# A nanobody interface on a polymerase beta nucleotidyltransferase domain

The target is a bacterial protein containing a polymerase beta nucleotidyltransferase domain, and the sequence used may cover only one domain. The site spans helices, strands and loops, including the C-terminal tail.

Target sequence: MINLDQGHLETVKRILAEHVPEFDVLAFGSRVTETVKEFSDLDLVIMTEEPLPLRRYTRLLNAFSESNLPIKVDVVDWSTTDESFRVIINRGTEVVHSAK

Starting nanobody (VHH) sequence: QVQLVETGGGLVQAGGSLRLSCAASGRTSSTYSMAWFRQAPGTEREFVALIYPGGLALYADSVKGRFVISRDNDKNMAYLQMNSLKSEDTAIYYCGAAKSKTFRALVRPDGYDYWGQGTQVTVSS

Predicted complex (target, then binder):
Amino acid sequence: MINLDQGHLETVKRILAEHVPEFDVLAFGSRVTETVKEFSDLDLVIMTEEPLPLRRYTRLLNAFSESNLPIKVDVVDWSTTDESFRVIINRGTEVVHSAK
Amino acid sequence: QVQLVETGGGLVQAGGSLRLSCAASGRTSSTYSMAWFRQAPGTEREFVALIYPGGLALYADSVKGRFVISRDNDKNMAYLQMNSLKSEDTAIYYCGAAKSKTFRALVRPDGYDYWGQGTQVTVSS
Repeated sequence: MINLDQGHLETVKRILAEHVPEFDVLAFGSRVTETVKEFSDLDLVIMTEEPLPLRRYTRLLNAFSESNLPIKVDVVDWSTTDESFRVIINRGTEVVHSAK
Repeated sequence: QVQLVETGGGLVQAGGSLRLSCAASGRTSSTYSMAWFRQAPGTEREFVALIYPGGLALYADSVKGRFVISRDNDKNMAYLQMNSLKSEDTAIYYCGAAKSKTFRALVRPDGYDYWGQGTQVTVSS
């Protein structure tokens, strides 16, 4: 379960479906592992096999920045992560968006 | 084609641990998702855990924190480490392999291209 307001989660899902519909996107970090504070960032990972093109990544970040979400959304590209960071991600994940 | 063979099942007391292995014949490592499902008598085959080609793992809520899926692409193996076992974990455990990489497909039995024959896990009190 993702510890986030239901309306904010729906905004996140809508933005993901618009910008990266073909990728699974997972939440990880404090909002999944029960260490969340009220204002903690939302950490997302896009399950890419190759780096997401910079224009797509930038448009996604801008969409989150321009939204009315009261928290920062950090977006990670799975294909660019190293093994030590993948261990951190694998501590706990929840699906936010399923690829179409 | 791909054949999957599960090993490691058996009888274990509640609170115990078991490690299942799934050996794949053929070359499935870098492009296939791997998963474990289970089926108890009188139930449908249910999702337990999956691991993407790149190594990210997802779990059913009922097993989170207790089970760990992993893979060794060089050996064409997938593993399920099962800790803190409960009687409700008693089932036949099946290894599946799928070309699909989407969560929506990978949590359903019909999303898989290949299945093993299953291995029985029995958890006694």

Residues are numbered sequentially along each chain, not by an antibody scheme. All structures and binding outcomes here come from computation, not experiment.

In the starting model, the binder's CDR2 rests on target Leu26, Met47 and Trp78 and hydrogen-bonds to Asp24, Arg86 and Asn90. CDR3 reaches target Asp24, Glu49, Val95 and the tail. Each step edits the reference, the best design so far, which is initially the starting nanobody.

## CDR2 between target Leu26 and Asn90

Step 1 makes A57V, where the binder's alanine hydrogen-bonds through its backbone to target Asn90. Compared with the reference, the variant shows a loss of predicted affinity and is dropped. It has no reliable modelled placement, so contacts cannot explain the loss.

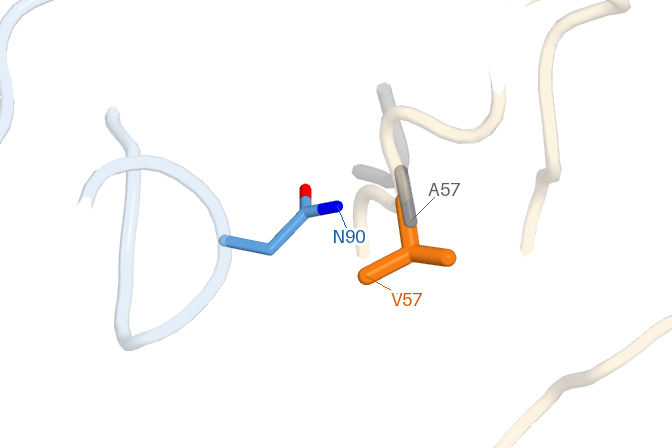
A57V beside target Asn90, with the old side chain gray, the new one orange and the target blue. Here and below, any dashes link polar atoms that lie close in one sampled model; the text counts only contacts that most of the models share.

Step 2 makes G54T, at a glycine whose backbone hydrogen-bonds to target Arg86. The edit amounts to a large downgrade in predicted binding and is not kept. The complex is uncertain, but a β-branched side chain may suit this part of the loop poorly.

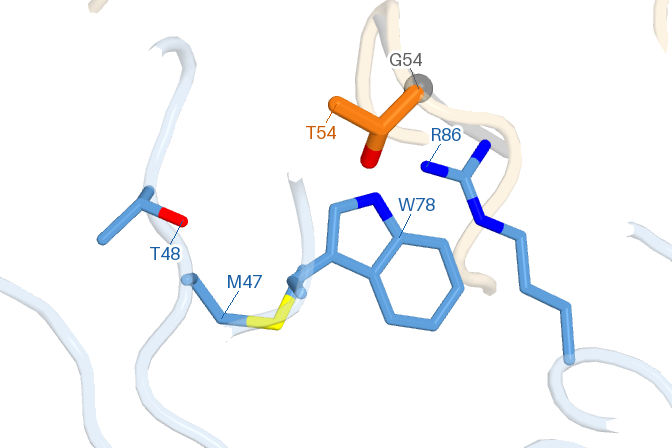
G54T with target Met47, Thr48, Trp78 and Arg86.

Step 3 combines Y52E, G54I and L58I. Binder Tyr52 hydrogen-bonds to target Asp24 and lies against Met47, Gly54 bonds to target Arg86, and Leu58 touches target Leu26. After these edits, the binder is predicted to hold on far more loosely, and the reference stands. No dependable pose emerges. Repulsion between the new glutamate and Asp24 is plausible, although no edit can be singled out.

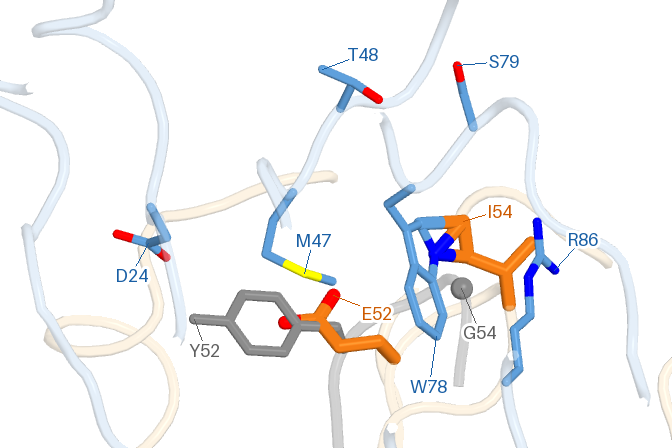
G54I and Y52E with target residues including Asp24, Met47, Trp78 and Arg86.

Step 4 makes L58W, enlarging the side chain that meets target Leu26. The prediction is a much looser binder, so leucine stays. The new contacts are unresolved, and the indole may simply be too bulky here.

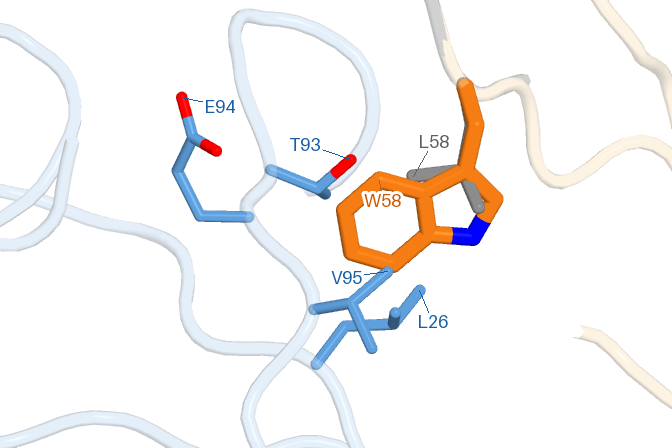
L58W laid onto the earlier design's pose, with target Leu26, Thr93, Glu94 and Val95.

## CDR3 and CDR2 around target Glu49

Step 5 combines K101R, T102F and R104M. Binder Lys101 lies against target Glu49 in a salt bridge, and Thr102 touches target Ala99. Binder Arg104 rests on target Ser98 and hydrogen-bonds to the backbone of Ser98 and Ala99. The set is a large loss for predicted binding and is discarded. Its geometry is uncertain, though methionine's inability to donate arginine's side-chain hydrogen bonds may contribute.

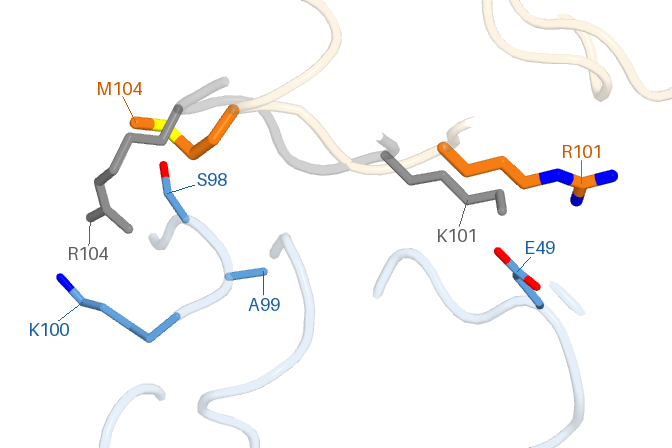
R104M and K101R with target Glu49, Ser98, Ala99 and Lys100.

Step 6 makes G54K, at the glycine bonded to target Arg86. Computed affinity falls relative to the reference, which is retained. The variant cannot be placed with confidence, but a positive charge near Arg86 could be unfavorable.

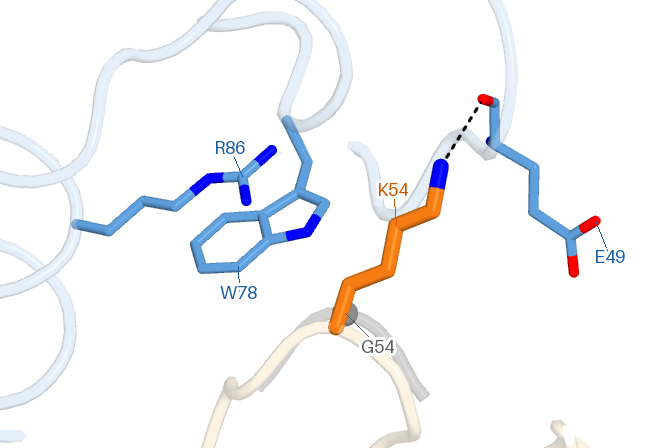
G54K with target Glu49, Trp78 and Arg86.

Step 7 makes K101N, replacing the lysine paired with target Glu49. This counts as a downgrade to modelled binding and is set aside. No trustworthy pose results. A short, neutral asparagine cannot form the salt bridge, which may matter in this version of CDR3.

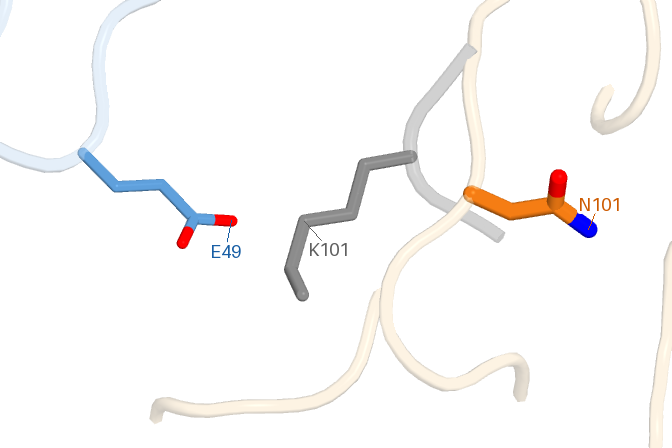
K101N beside target Glu49.

Step 8 combines Y52K, K101R and R104Y. The original residues contact target Asp24 and Met47, Glu49, and the tail, respectively. After these edits, the binder is expected to grip far more loosely, and none is kept. With the complex unresolved, the loss of Tyr52's ring or Arg104's hydrogen bonds is only a possible cause.

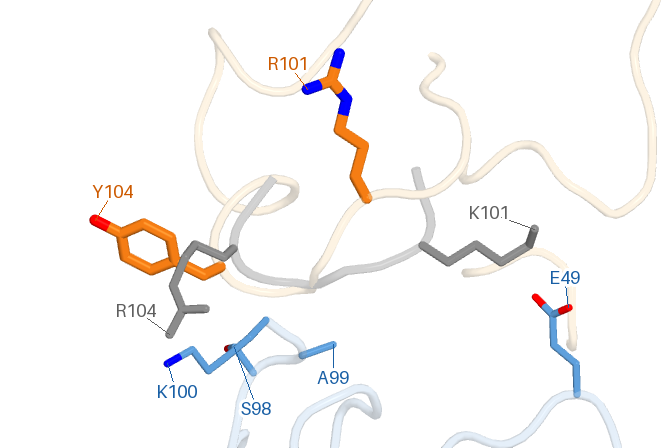
R104Y and K101R with target Glu49, Ser98, Ala99 and Lys100.

Step 9 combines G54F, K101R and F103Y. Binder Gly54 and Lys101 engage target Arg86 and Glu49, while Phe103 touches target Val95 and bonds through its backbone to target Asp24. The binder is predicted to be neither tighter nor looser, so the reference is unchanged. Binder Phe54 trades the Arg86 bond for packing against target Met47, Glu49 and Trp78. Arg101 and Tyr103 preserve their predecessors' contacts, and binder Leu58 leaves target Leu26. Gains and losses may cancel.

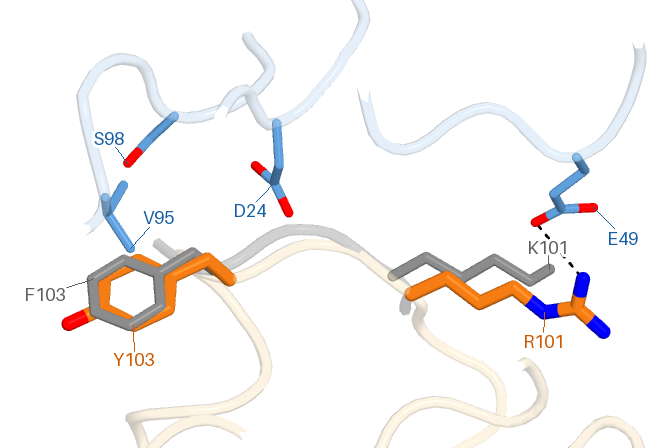
F103Y and K101R with target Asp24, Glu49, Val95 and Ser98.

## Backbone contacts with target Asp24, Arg86 and Asn90

Step 10 makes F103Y alone, at the residue contacting target Asp24 and Val95. The edit is a gain for predicted binding and enters the reference. Tyrosine keeps the same backbone bond and packing, so the contacts do not explain the gain. Its hydroxyl may suit a partly exposed position.

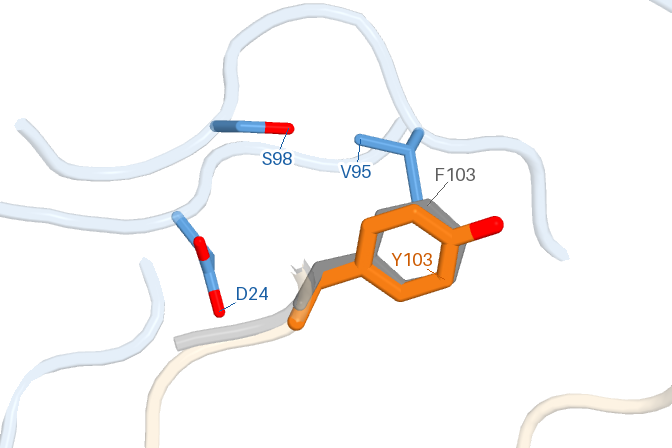
F103Y with target Asp24, Val95 and Ser98.

Step 11 makes G54T in the Tyr103 reference, where the glycine still bonds to target Arg86. The variant shows a large loss of computed affinity and is dropped. Binder Thr54 touches and hydrogen-bonds to target Trp78, and Ala57 gains a backbone bond to target Thr93, but the Arg86 bond disappears. The added contacts apparently fail to offset that loss or possible loop strain.

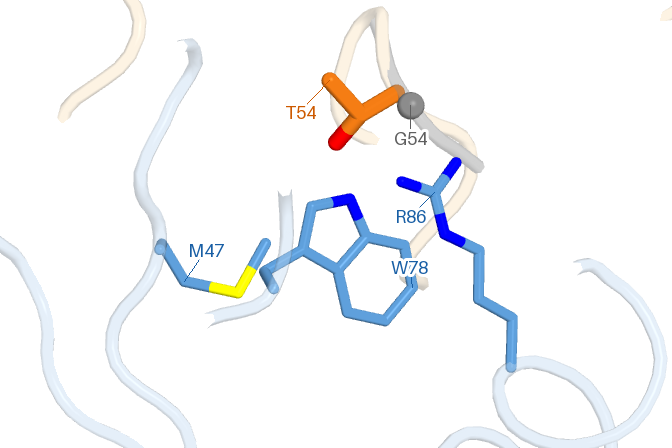
G54T with target Met47, Trp78 and Arg86.

Step 12 makes A57G, removing the methyl group from the residue bonded to target Asn90. This is an upgrade to predicted binding and is carried forward with Tyr103. The backbone bond persists and no new contact accounts for the result. Extra flexibility might help the loop settle.

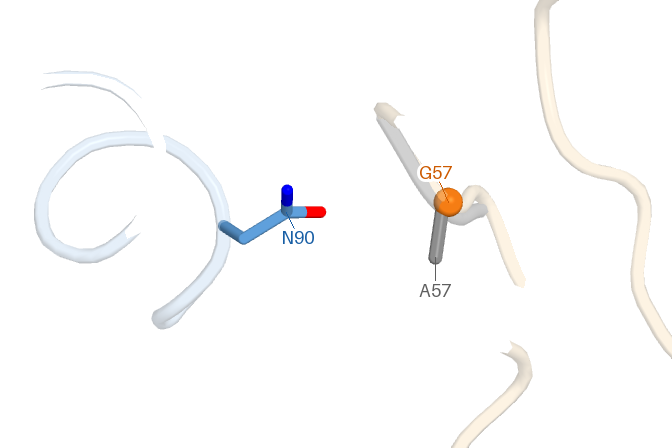
A57G beside target Asn90.

Step 13 combines G57V, T102N and Y103V. Binder Gly57 bonds to target Asn90, Thr102 touches target Ala99, and Tyr103 contacts target Asp24 and Val95. After these edits, the binder is modelled to hold on more tightly, and it becomes the reference.

Binder Val57 now lies against target Asn90, with backbone bonds to Asn90 and Thr93. Asn102 still touches target Ala99 and adds a hydrogen bond to its backbone. Val103 keeps the backbone bond and fits against target Asp24, Val95 and Ser98. Elsewhere in the binder, Leu58 gains contact with target Val95, Arg104 bonds through its own backbone to target Ser98 while releasing Ala99, and Lys101 loses target Glu49 entirely.

A closer fit along the target's C-terminal stretch may outweigh the lost salt bridge, but no single edit can take the credit. Given step 1, valine at position 57 either depends on its context or is compensated by the other edits.

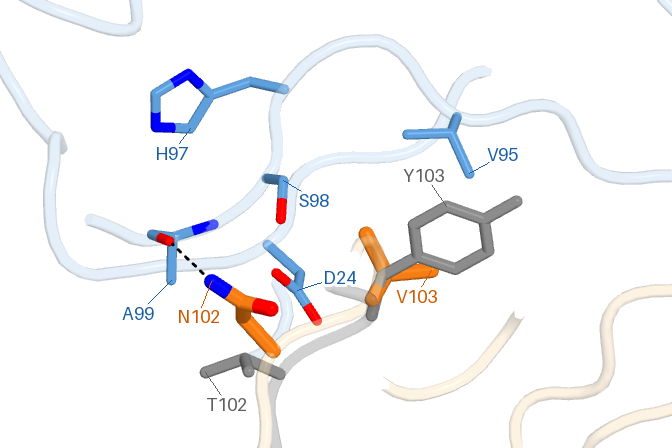
Y103V and T102N with target Asp24, Val95, His97, Ser98 and Ala99.

## CDR2 around target Met47

Step 14 makes G54P, at the glycine whose backbone meets target Arg86. The edit is predicted to make a far looser binder and is not retained. No reliable pose is available, but proline's ring may prevent the backbone shape that glycine adopts.

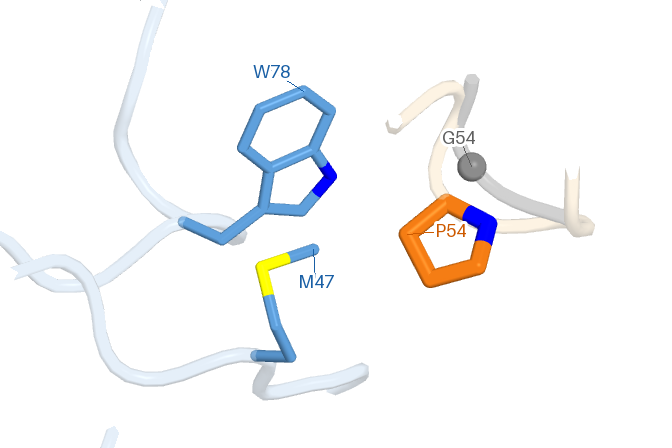
G54P with target Met47 and Trp78.

Step 15 makes Y52F, at the tyrosine that hydrogen-bonds to target Asp24 and rests on Met47. The edit is a large loss for computed binding, so tyrosine stays. Phenylalanine preserves the Met47 contact but loses the hydrogen bond. Because only the hydroxyl is removed, its bond to the carboxylate is very likely important.

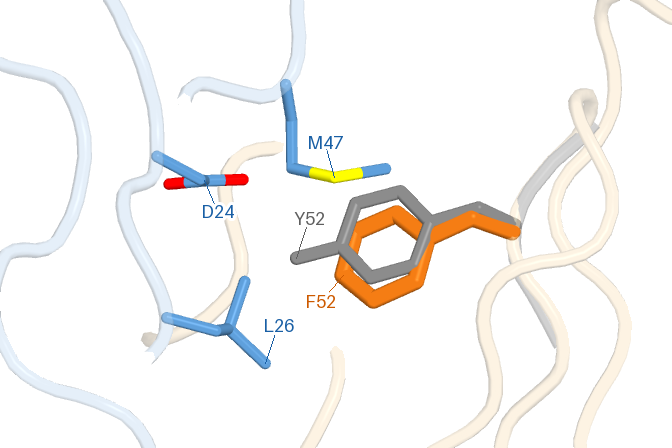
Y52F with target Asp24, Leu26 and Met47.

Step 16 makes L56K, at a leucine nestled among target Leu26, Met47, Trp78 and Thr93. Against the reference, the variant shows a large loss of predicted affinity and is discarded. Its placement is uncertain, but burying a charge in this mostly nonpolar patch is probably costly.

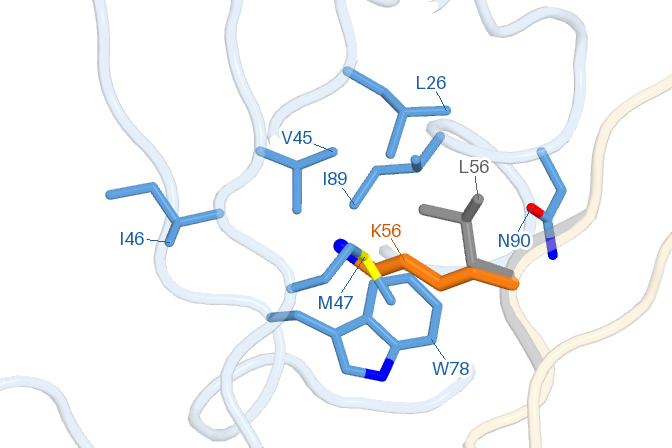
L56K laid onto the earlier design's pose, with target residues including Leu26, Val45, Met47, Trp78 and Ile89.

## The whole interface

The best design comes from step 13 and differs from the start by A57V, T102N and F103V. Its predicted binding is far better than that of the starting nanobody, and its interface is modelled with confidence.

Final sequence: QVQLVETGGGLVQAGGSLRLSCAASGRTSSTYSMAWFRQAPGTEREFVALIYPGGLVLYADSVKGRFVISRDNDKNMAYLQMNSLKSEDTAIYYCGAAKSKNVRALVRPDGYDYWGQGTQVTVSS

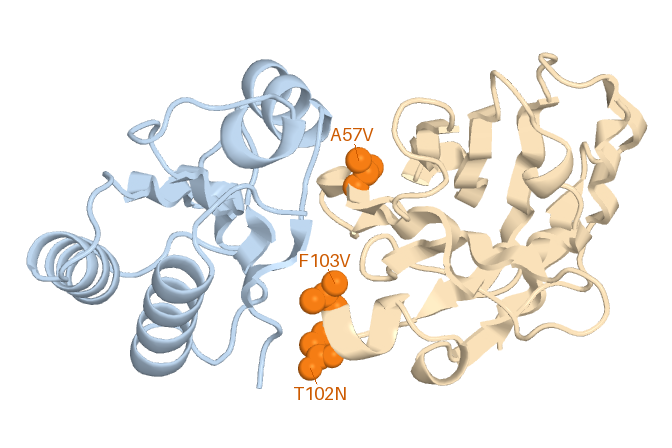
The final complex, with the target pale blue, the binder pale orange and side chains that differ from the start as orange spheres.

In CDR2, the predictions favor tyrosine at 52 to hydrogen-bond with target Asp24, glycine at 54 for the backbone bond to target Arg86, and nonpolar leucines at 56 and 58. Binder Gly55 and position 57 engage target Asn90 through their backbones, and the preferred side chain at 57 appears to depend on context.

In CDR3, they favor Asn102 and Val103, introduced together with Val57, with Arg104 retained beside the target's tail. The salt bridge from binder Lys101 appears dispensable in that combination. In the framework, Lys64 pairs with target Glu94 and Asp61 places a like charge near that glutamate, but neither position is tested.

The predictions disfavor removing the Tyr52 hydroxyl, placing lysine at 56 or tryptophan at 58, and putting threonine, lysine or proline at 54, where phenylalanine breaks even in the one combination tried.